# Antibody Fv variants against an McjB C-terminal domain protein

The target was the microcin J25-processing protein McjB C-terminal domain-containing protein from Actinomycetes.

Target sequence: MSQVLETGGARPPFGRRLAALAAVAAARLVARLPPRRIRAVLRLVSRGARPATRAEALRARQDVTATSTLCAGRHCLQRSLATALLCRTGGSWPTWCSGVRTSPFAAHAWVEAEGDRVGEPEDTAVYRAMVRVPPPGGRGGG

Starting Fv, numbered sequentially along each chain: VH: QVQLVQSGAEVKKPGASVKVSCKAFGYEFTFSTIHWVRQAPGQGLEWVGWIFIFFGYINYAQKFQGRVTMTRDTSISTAYMELSRLRSDDTAVYYCARDPHHYDGFAIWGQGTMVTVSS VL: DIQMTQSPSSVSASVGDRVTIACRASESVNDDLNWYQQRPGKAPQLLIYAASKLQSGVPSRFSGSGSGTDFTLTINSLQPEDFATYYCQQEYSSDVTFGGGTKLEIK

Backbone model:
């Protein structure tokens, strides 16, 4: 992966940029937790949120990568966390995922919305999710 | 400051085991791979294996299968390598190194742990 | 295992020279080839990753090229601090391998 993965959008509006900076800062802190704690924090934070649309999640991902060189680069865990947290500030939550491929081994973290991996290169499809934190569940009769 | 700090030098007799620790500071330990690499005196670098911390997945070099165990304790941001049934040709400096995603190279290395195996 | 062969095993050069070091893989490793510098008594340091990408903080006189099986590390305008041993390393396979090393001596 190159250091500059996303250059496609203009800088977000000033207020949106502040929210993105806050999400990035929070993501850096969350990323330092043990894996079980990360999952627990995300489940707690996602409570009450509606499912993000593909467009919302993509915009959040673009805002995060435009705001932080860390998230524009090779730090997929922090990027995916920041994307989800930014969506949450707008009232929505995408499915946060982390997983692996096995031939050869590699690990990745991403978000999904409306069944799609959001803003990821096509070759990311080989990763199998090992952990998912979806938006709060709907009802079975929905 | 991102840093890997290893346990101190060890002197062992043949047949013994050694357990080397590698403690991480200043970065997200959990979503990364720790590689172990050794270097015998005057020799090149030899890969021993890796552990991906988040899921606990391991892969060992064929040469070390059955003698090496890699573990981690995420609560203290520490990875371990244990090598058993030591021989004199296991005398080496043992390094831990970080590889975040298996394609960024090993940008962060520990200082190395000298393990000397002698009778 | 994918075997990595470095050449030459050692090289002597003067300050200001351009030096090239070759690395050949026994099978294709695409661009998953890294270069390390190791000074005596120190841990290795990453110079180049993904065949050609310069690690942060590494002087621009270092460059990497190649893909597949044949790779080159180039040092333009050799400096006294470049005295070291250089290793290539593939991570295309889950079983990582290093080249045998090239010792650079400055005369």
């Amino acid at each position: 992966m190159s250091q500059v993965l996303e250059t496609g959008g203009a800088r977000p509006p000033f207020g949106r940029r502040l929210a993105a900076l806050a999400a990035v800062a929070a993501a850096r802190l969350v990323a330092r937790l043990p894996p079980r704690r990360i999952r627990a924090v995300l489940r707690l934070v996602s409570r009450g949120a509606r499912p993000a649309t593909r467009a919302e999640a993509l915009r959040a991902r673009q805002d995060v990568t435009a705001t932080s060189t860390l998230c524009a680069g090779r730090h997929c865990l922090q990027r995916s966390l920041a994307t989800a947290l930014l969506c949450r500030t707008g009232g929505s939550w995408p499915t946060w995922c982390s997983g692996v491929r096995t031939s050869p081994f590699a690990a990745h973290a991403w978000v999904e919305a409306e069944g799609d991996r959001v803003g990821e290169p096509e070759d990311t499809a080989v990763y199998r999710a090992m952990v998912r934190v979806p938006p709060p569940g709907g009802r079975g009769g929905g | 400051q991102v840093q890997l700090v290893q346990s101190g030098a060890e002197v062992k007799k043949p047949g013994a085991s050694v357990k080397v620790s590698c403690k991480a500071f200043g970065y997200e330990f959990t979503f990364s791979t720790i590689h172990w690499v050794r270097q015998a005196p005057g020799q090149g670098l030899e890969w021993v294996g890796w552990i991906f911390i988040f899921f606990g997945y391991i892969n060992y070099a064929q040469k070390f299968q059955g003698r090496v165990t890699m573990t981690r304790d995420t609560s203290i941001s520490t990875a371990y390598m244990e090598l058993s049934r030591l021989r004199s040709d296991d005398t080496a400096v043992y390094y831990c190194a970080r590889d975040p995603h298996h394609y960024d190279g090993f940008a962060i290395w520990g200082q190395g742990t000298m393990v000397t195996v002698s009778s | 295992d994918i075997q990595m062969t470095q050449s030459p095993s050692s090289v002597s050069a003067s300050v200001g020279d351009r030096v090239t070091i070759a690395c050949r893989a026994s099978e294709s490793v695409n661009d998953d080839l890294n270069w390390y510098q190791q000074r005596p008594g120190k841990a290795p340091q990453l110079l180049i990753y993904a065949a050609s990408k310069l690690q942060s903080g590494v002087p621009s006189r270092f460059s990497g090229s190649g893909s597949g099986t044949d790779f080159t590390l180039t040092i333009n305008s050799l400096q006294p601090e470049d005295f070291a041993t250089y290793y290539c390393q593939q991570e295309y396979s889950s079983d990582v391998t290093f080249g045998g090393g090239t010792k650079l001596e400055i005369k």

All structures and outcomes here were computed by a predictive model, and none was measured in an experiment.

## 1. VH H102V + VL S94W

VH H102V + VL S94W ranked far below the starting design, which remained the reference. VH H102 had rested against target F105, and VL S94 had hydrogen-bonded to the backbone of the same loop residue. The model could not place the variant reliably. Disturbed packing around F105 was a plausible cause, but neither mutation could be singled out.

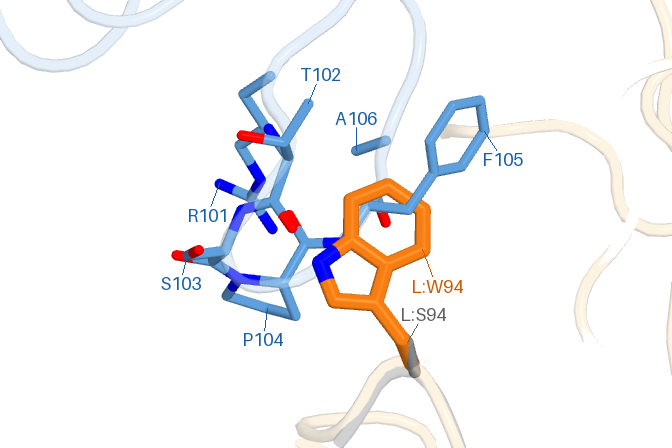
VL S94W laid onto the reference pose, with the old side chain gray, the new one orange and target residues R101 to A106 blue. Here and below, any dashes link polar atoms that lie close in one sampled model; the text counts only contacts that most of the models share.

## 2. VH Y57L + VH D104W

VH Y57L + VH D104W was predicted to bind much more tightly and became the reference. VH L57 lay against target V100, F105 and M130, as the tyrosine had, and VH W104 took over the aspartate's contact with target R74. Leucine may have suited that nonpolar patch better, but the unchanged partners did not explain the gain or show which mutation supplied it.

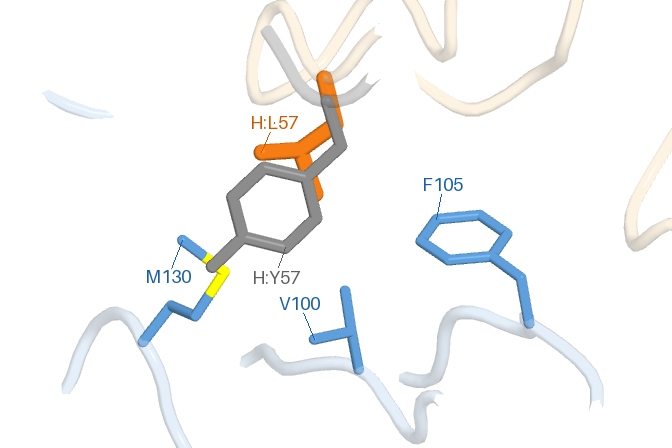
VH Y57L beside target V100, F105 and M130.

## 3. VH F55D

The calculation strongly disfavored VH F55D, and it was dropped. VH F55 had covered target strand residues S98, G99, V100 and M130, whereas the aspartate variant had no dependable binding position. Replacing a broad ring with a short, charged side chain probably removed packing and made this largely nonpolar surface costly to bury.

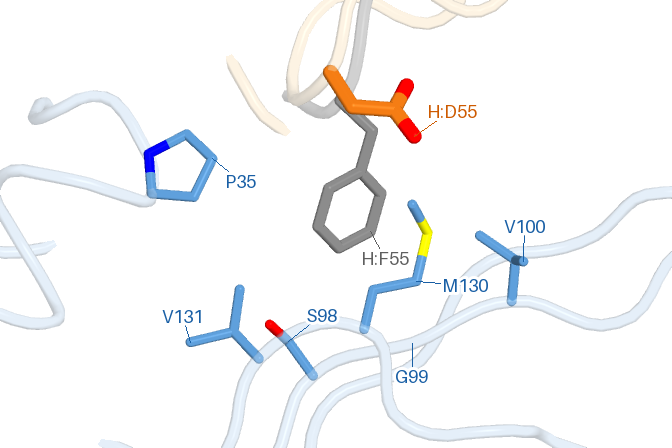
VH F55D laid onto the reference pose, near target S98, G99, V100 and M130.

## 4. VH F31M

With VH F31M, the modelled interaction became much weaker, so the phenylalanine stayed. Its ring had sat between target helix residues C76 and L77 and strand residues A107 and H108. The variant's complex was too uncertain to assign contacts. Methionine is also hydrophobic, which suggested that the site depended on the flat, rigid shape of the ring.

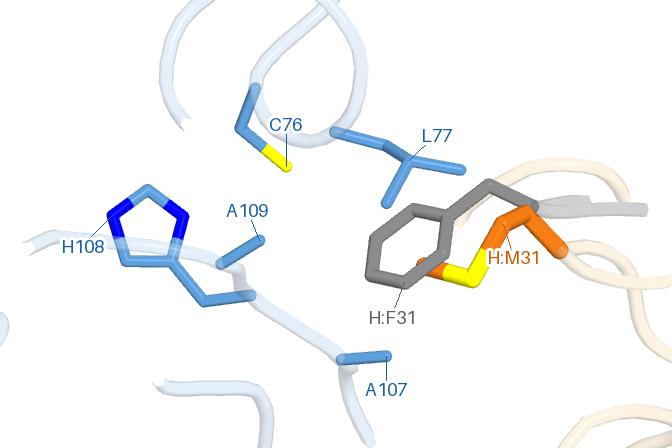
VH F31M among target C76, L77, A107 and H108.

## 5. VH H101V

VH H101V ranked lower than the reference and was not kept. The histidine had hydrogen-bonded to the backbone of target R74. Valine, whose side chain cannot form that bond, touched target Q3 instead. Elsewhere, VH T74 gained a contact with target P35, while VH T30 lost its hydrogen bond to the target A31 backbone and VH F54 left target I38. The cost may therefore have included a wider shift of the interface.

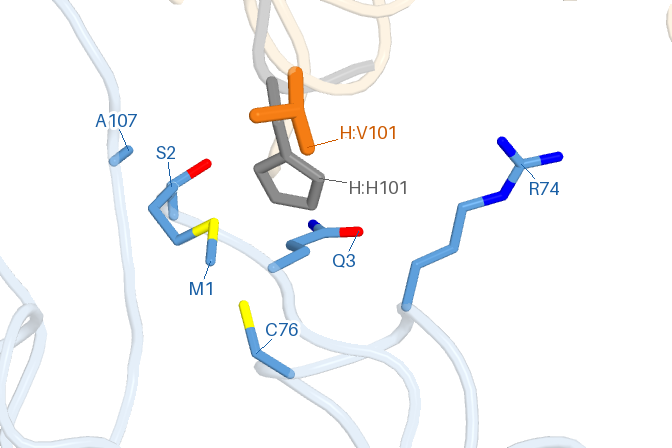
VH H101V with target M1, Q3 and R74.

## 6. VH Y103R

VH Y103R was favored by the calculation and joined the reference. The tyrosine had hydrogen-bonded to target R101, whereas the new arginine placed its positive charge near that same positive residue. Trading a hydrogen bond for neighboring like charges would normally be unfavorable, so the contacts did not account for the improvement.

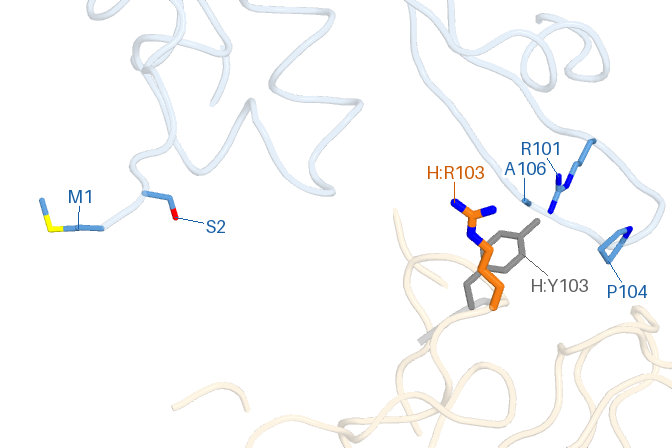
VH Y103R near target M1, R101 and P104.

## 7. VH T30D + VL E91D

By the model, VH T30D + VL E91D was far less likely to bind, and the reference stood. VH D30 lay against target R32 in place of the threonine's hydrogen bond to the target A31 backbone. VL E91 had grazed target P104, while the shorter aspartate found no consistent partner. VH E28 also picked up a contact with target H75. Losing the backbone bond may have mattered, although the two mutations were not separated.

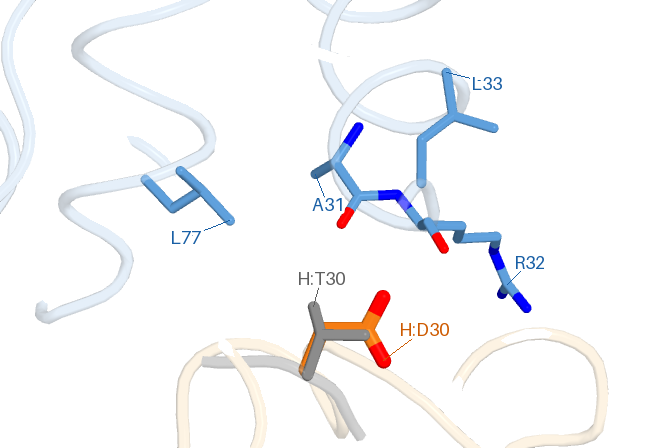
VH T30D beside target A31, R32 and L33.

## 8. VH F55Q

VH F55Q was predicted to bind much more weakly and was discarded. In the reference, the ring had spanned target P35, S98, G99, V100 and M130. With glutamine, the model settled on no convincing complex. Since a neutral amide fared poorly too, the earlier aspartate result probably reflected the missing hydrophobic ring and not charge alone.

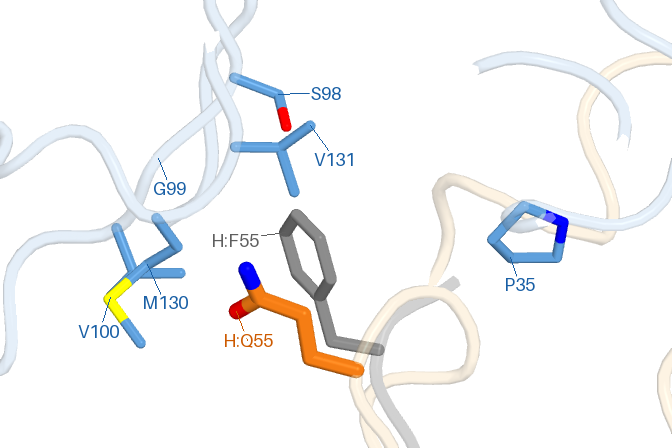
VH F55Q with target P35, S98, G99, V100 and M130.

## 9. VH E28L + VH W104D

The modelled interaction grew stronger with VH E28L + VH W104D, and both mutations were carried forward. VH E28 had only brushed target A31, R32 and Q78, whereas leucine packed against A31 and R32, perhaps using the nonpolar stem of the arginine. VH 104 returned to its starting aspartate, which now formed a salt bridge with target R74 where tryptophan had simply leaned on it. Either change could have supplied the gain.

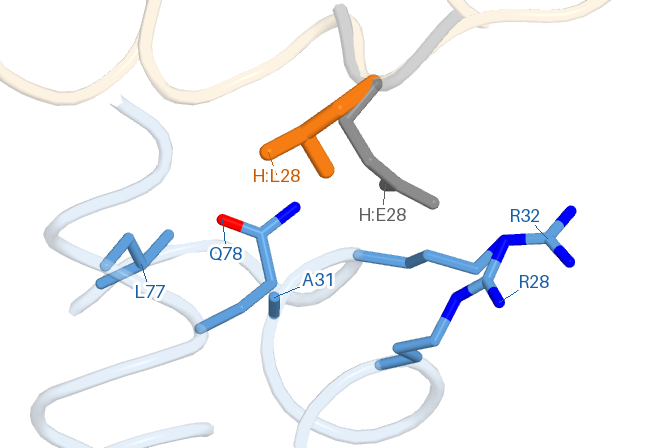
VH E28L near target A31, R32 and Q78.

## 10. VH F31M + VL S94Y

VH F31M + VL S94Y ranked far lower, leaving the reference unchanged. VH M31 still reached target L77 but lost the ring's contacts with C76, A107 and H108. VL Y94 rested on target T102 and F105, which serine had scarcely reached. VH F31M had already been strongly disfavored alone, making it the likelier cause, and the tyrosine's own effect remained unknown.

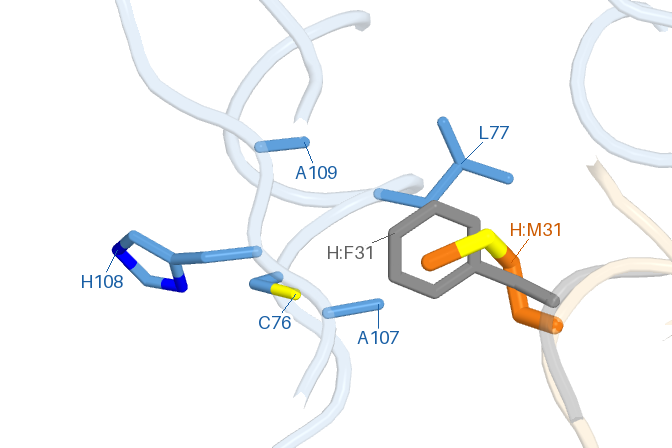
VH F31M in the double variant, beside target C76, L77, A107 and H108.

## 11. VH L28Q + VH W50L

VH L28Q + VH W50L was heavily disfavored by the calculation, and neither mutation was retained. VH L28 had contacted target A31 and R32, and VH W50 had pressed against target F105. No trustworthy arrangement emerged for the variant. Added polarity at VH 28, loss of the large aromatic surface at VH 50, or both could have been responsible.

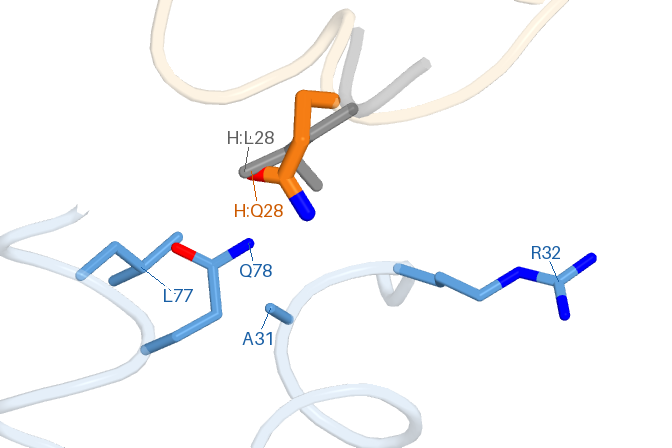
VH L28Q with target A31, R32, L77 and Q78.

## 12. VH F31V + VH F52H

Predicted binding weakened sharply with VH F31V + VH F52H, so both phenylalanines stayed. VH F31 had engaged target C76, L77, A107 and H108, with VH F52 nearby on target F105 and A107. The variant's position on the target was uncertain. A small valine and a more polar histidine probably thinned the hydrophobic packing around A107, though their separate shares were unknown.

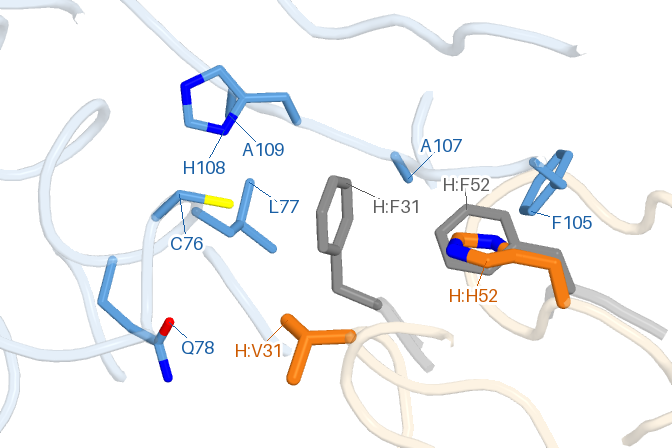
VH F31V + VH F52H near target C76, L77, F105, A107 and H108.

## 13. VH F52W

VH F52W made binding much less likely, according to the model, and was rejected. Phenylalanine had fitted against target F105 and A107, but the tryptophan variant gave no well-defined complex. Aromatic character alone was apparently insufficient, and the larger indole may have crowded the site.

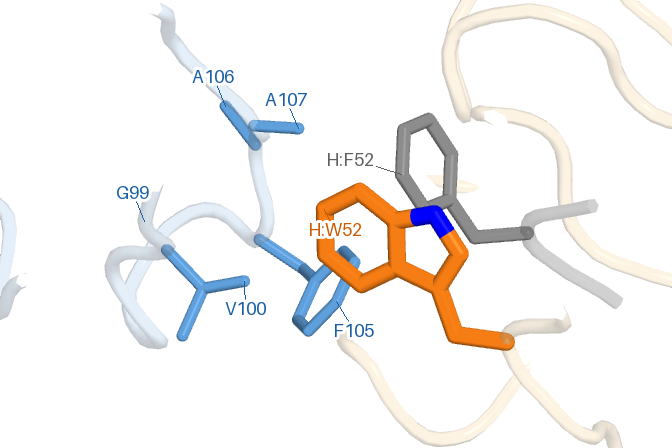
VH F52W beside target V100, F105 and A107.

## 14. VL D32Y

VL D32Y ranked higher than the reference and was kept. The aspartate had made no lasting contact with the target, whereas tyrosine packed against target P104. Aromatic rings often stack well on proline, so this added contact with the loop was a reasonable explanation for the gain.

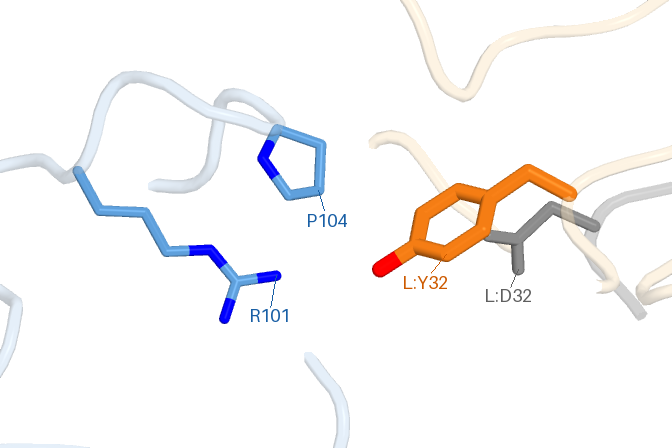
VL D32Y with target R101 and P104.

## The highest-ranked design

The best design differed from the start by VH E28L + VH Y57L + VH Y103R + VL D32Y. It was predicted to bind far more tightly than the starting Fv, and its interface was modelled with confidence.

Final sequences: VH: QVQLVQSGAEVKKPGASVKVSCKAFGYLFTFSTIHWVRQAPGQGLEWVGWIFIFFGLINYAQKFQGRVTMTRDTSISTAYMELSRLRSDDTAVYYCARDPHHRDGFAIWGQGTMVTVSS VL: DIQMTQSPSSVSASVGDRVTIACRASESVNDYLNWYQQRPGKAPQLLIYAASKLQSGVPSRFSGSGSGTDFTLTINSLQPEDFATYYCQQEYSSDVTFGGGTKLEIK

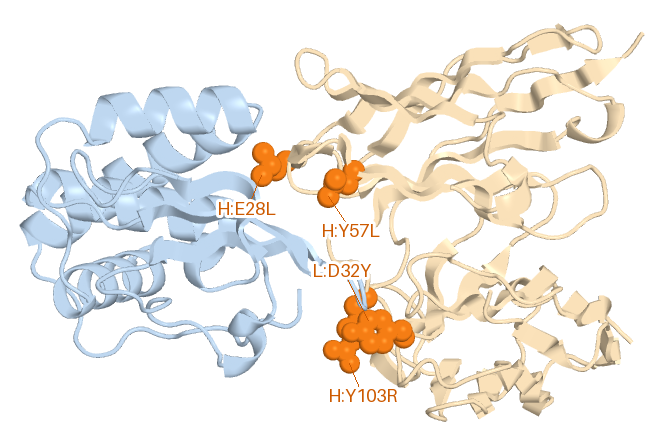
The final complex, with the target pale blue, the binder pale orange and side chains that differ from the start as orange spheres.

## What the predictions favored

The predictions favored an aromatic VH core: F31 between target L77 and H108, F52 on target F105 and A107, and F55 across target S98 to V100 and M130. Single mutations supported phenylalanine at each position. VH W50 and H102 also met target F105, though they were changed only in pairs, and VH F54, never varied, covered target P35, I38 and L77.

Around that core, the calculation preferred tyrosine at VL 32 against target P104, histidine over valine at VH 101, and arginine over tyrosine at VH 103, the last without an evident structural reason. Evidence from paired mutations was less direct, but was consistent with leucines at VH 28 and 57, a threonine at VH 30 bonded to the target A31 backbone, and an aspartate at VH 104 opposite target R74.

The clearest changes to avoid, by the model, were charged or polar replacements for VH F55, a flexible chain in place of VH F31, and a larger ring at VH 52.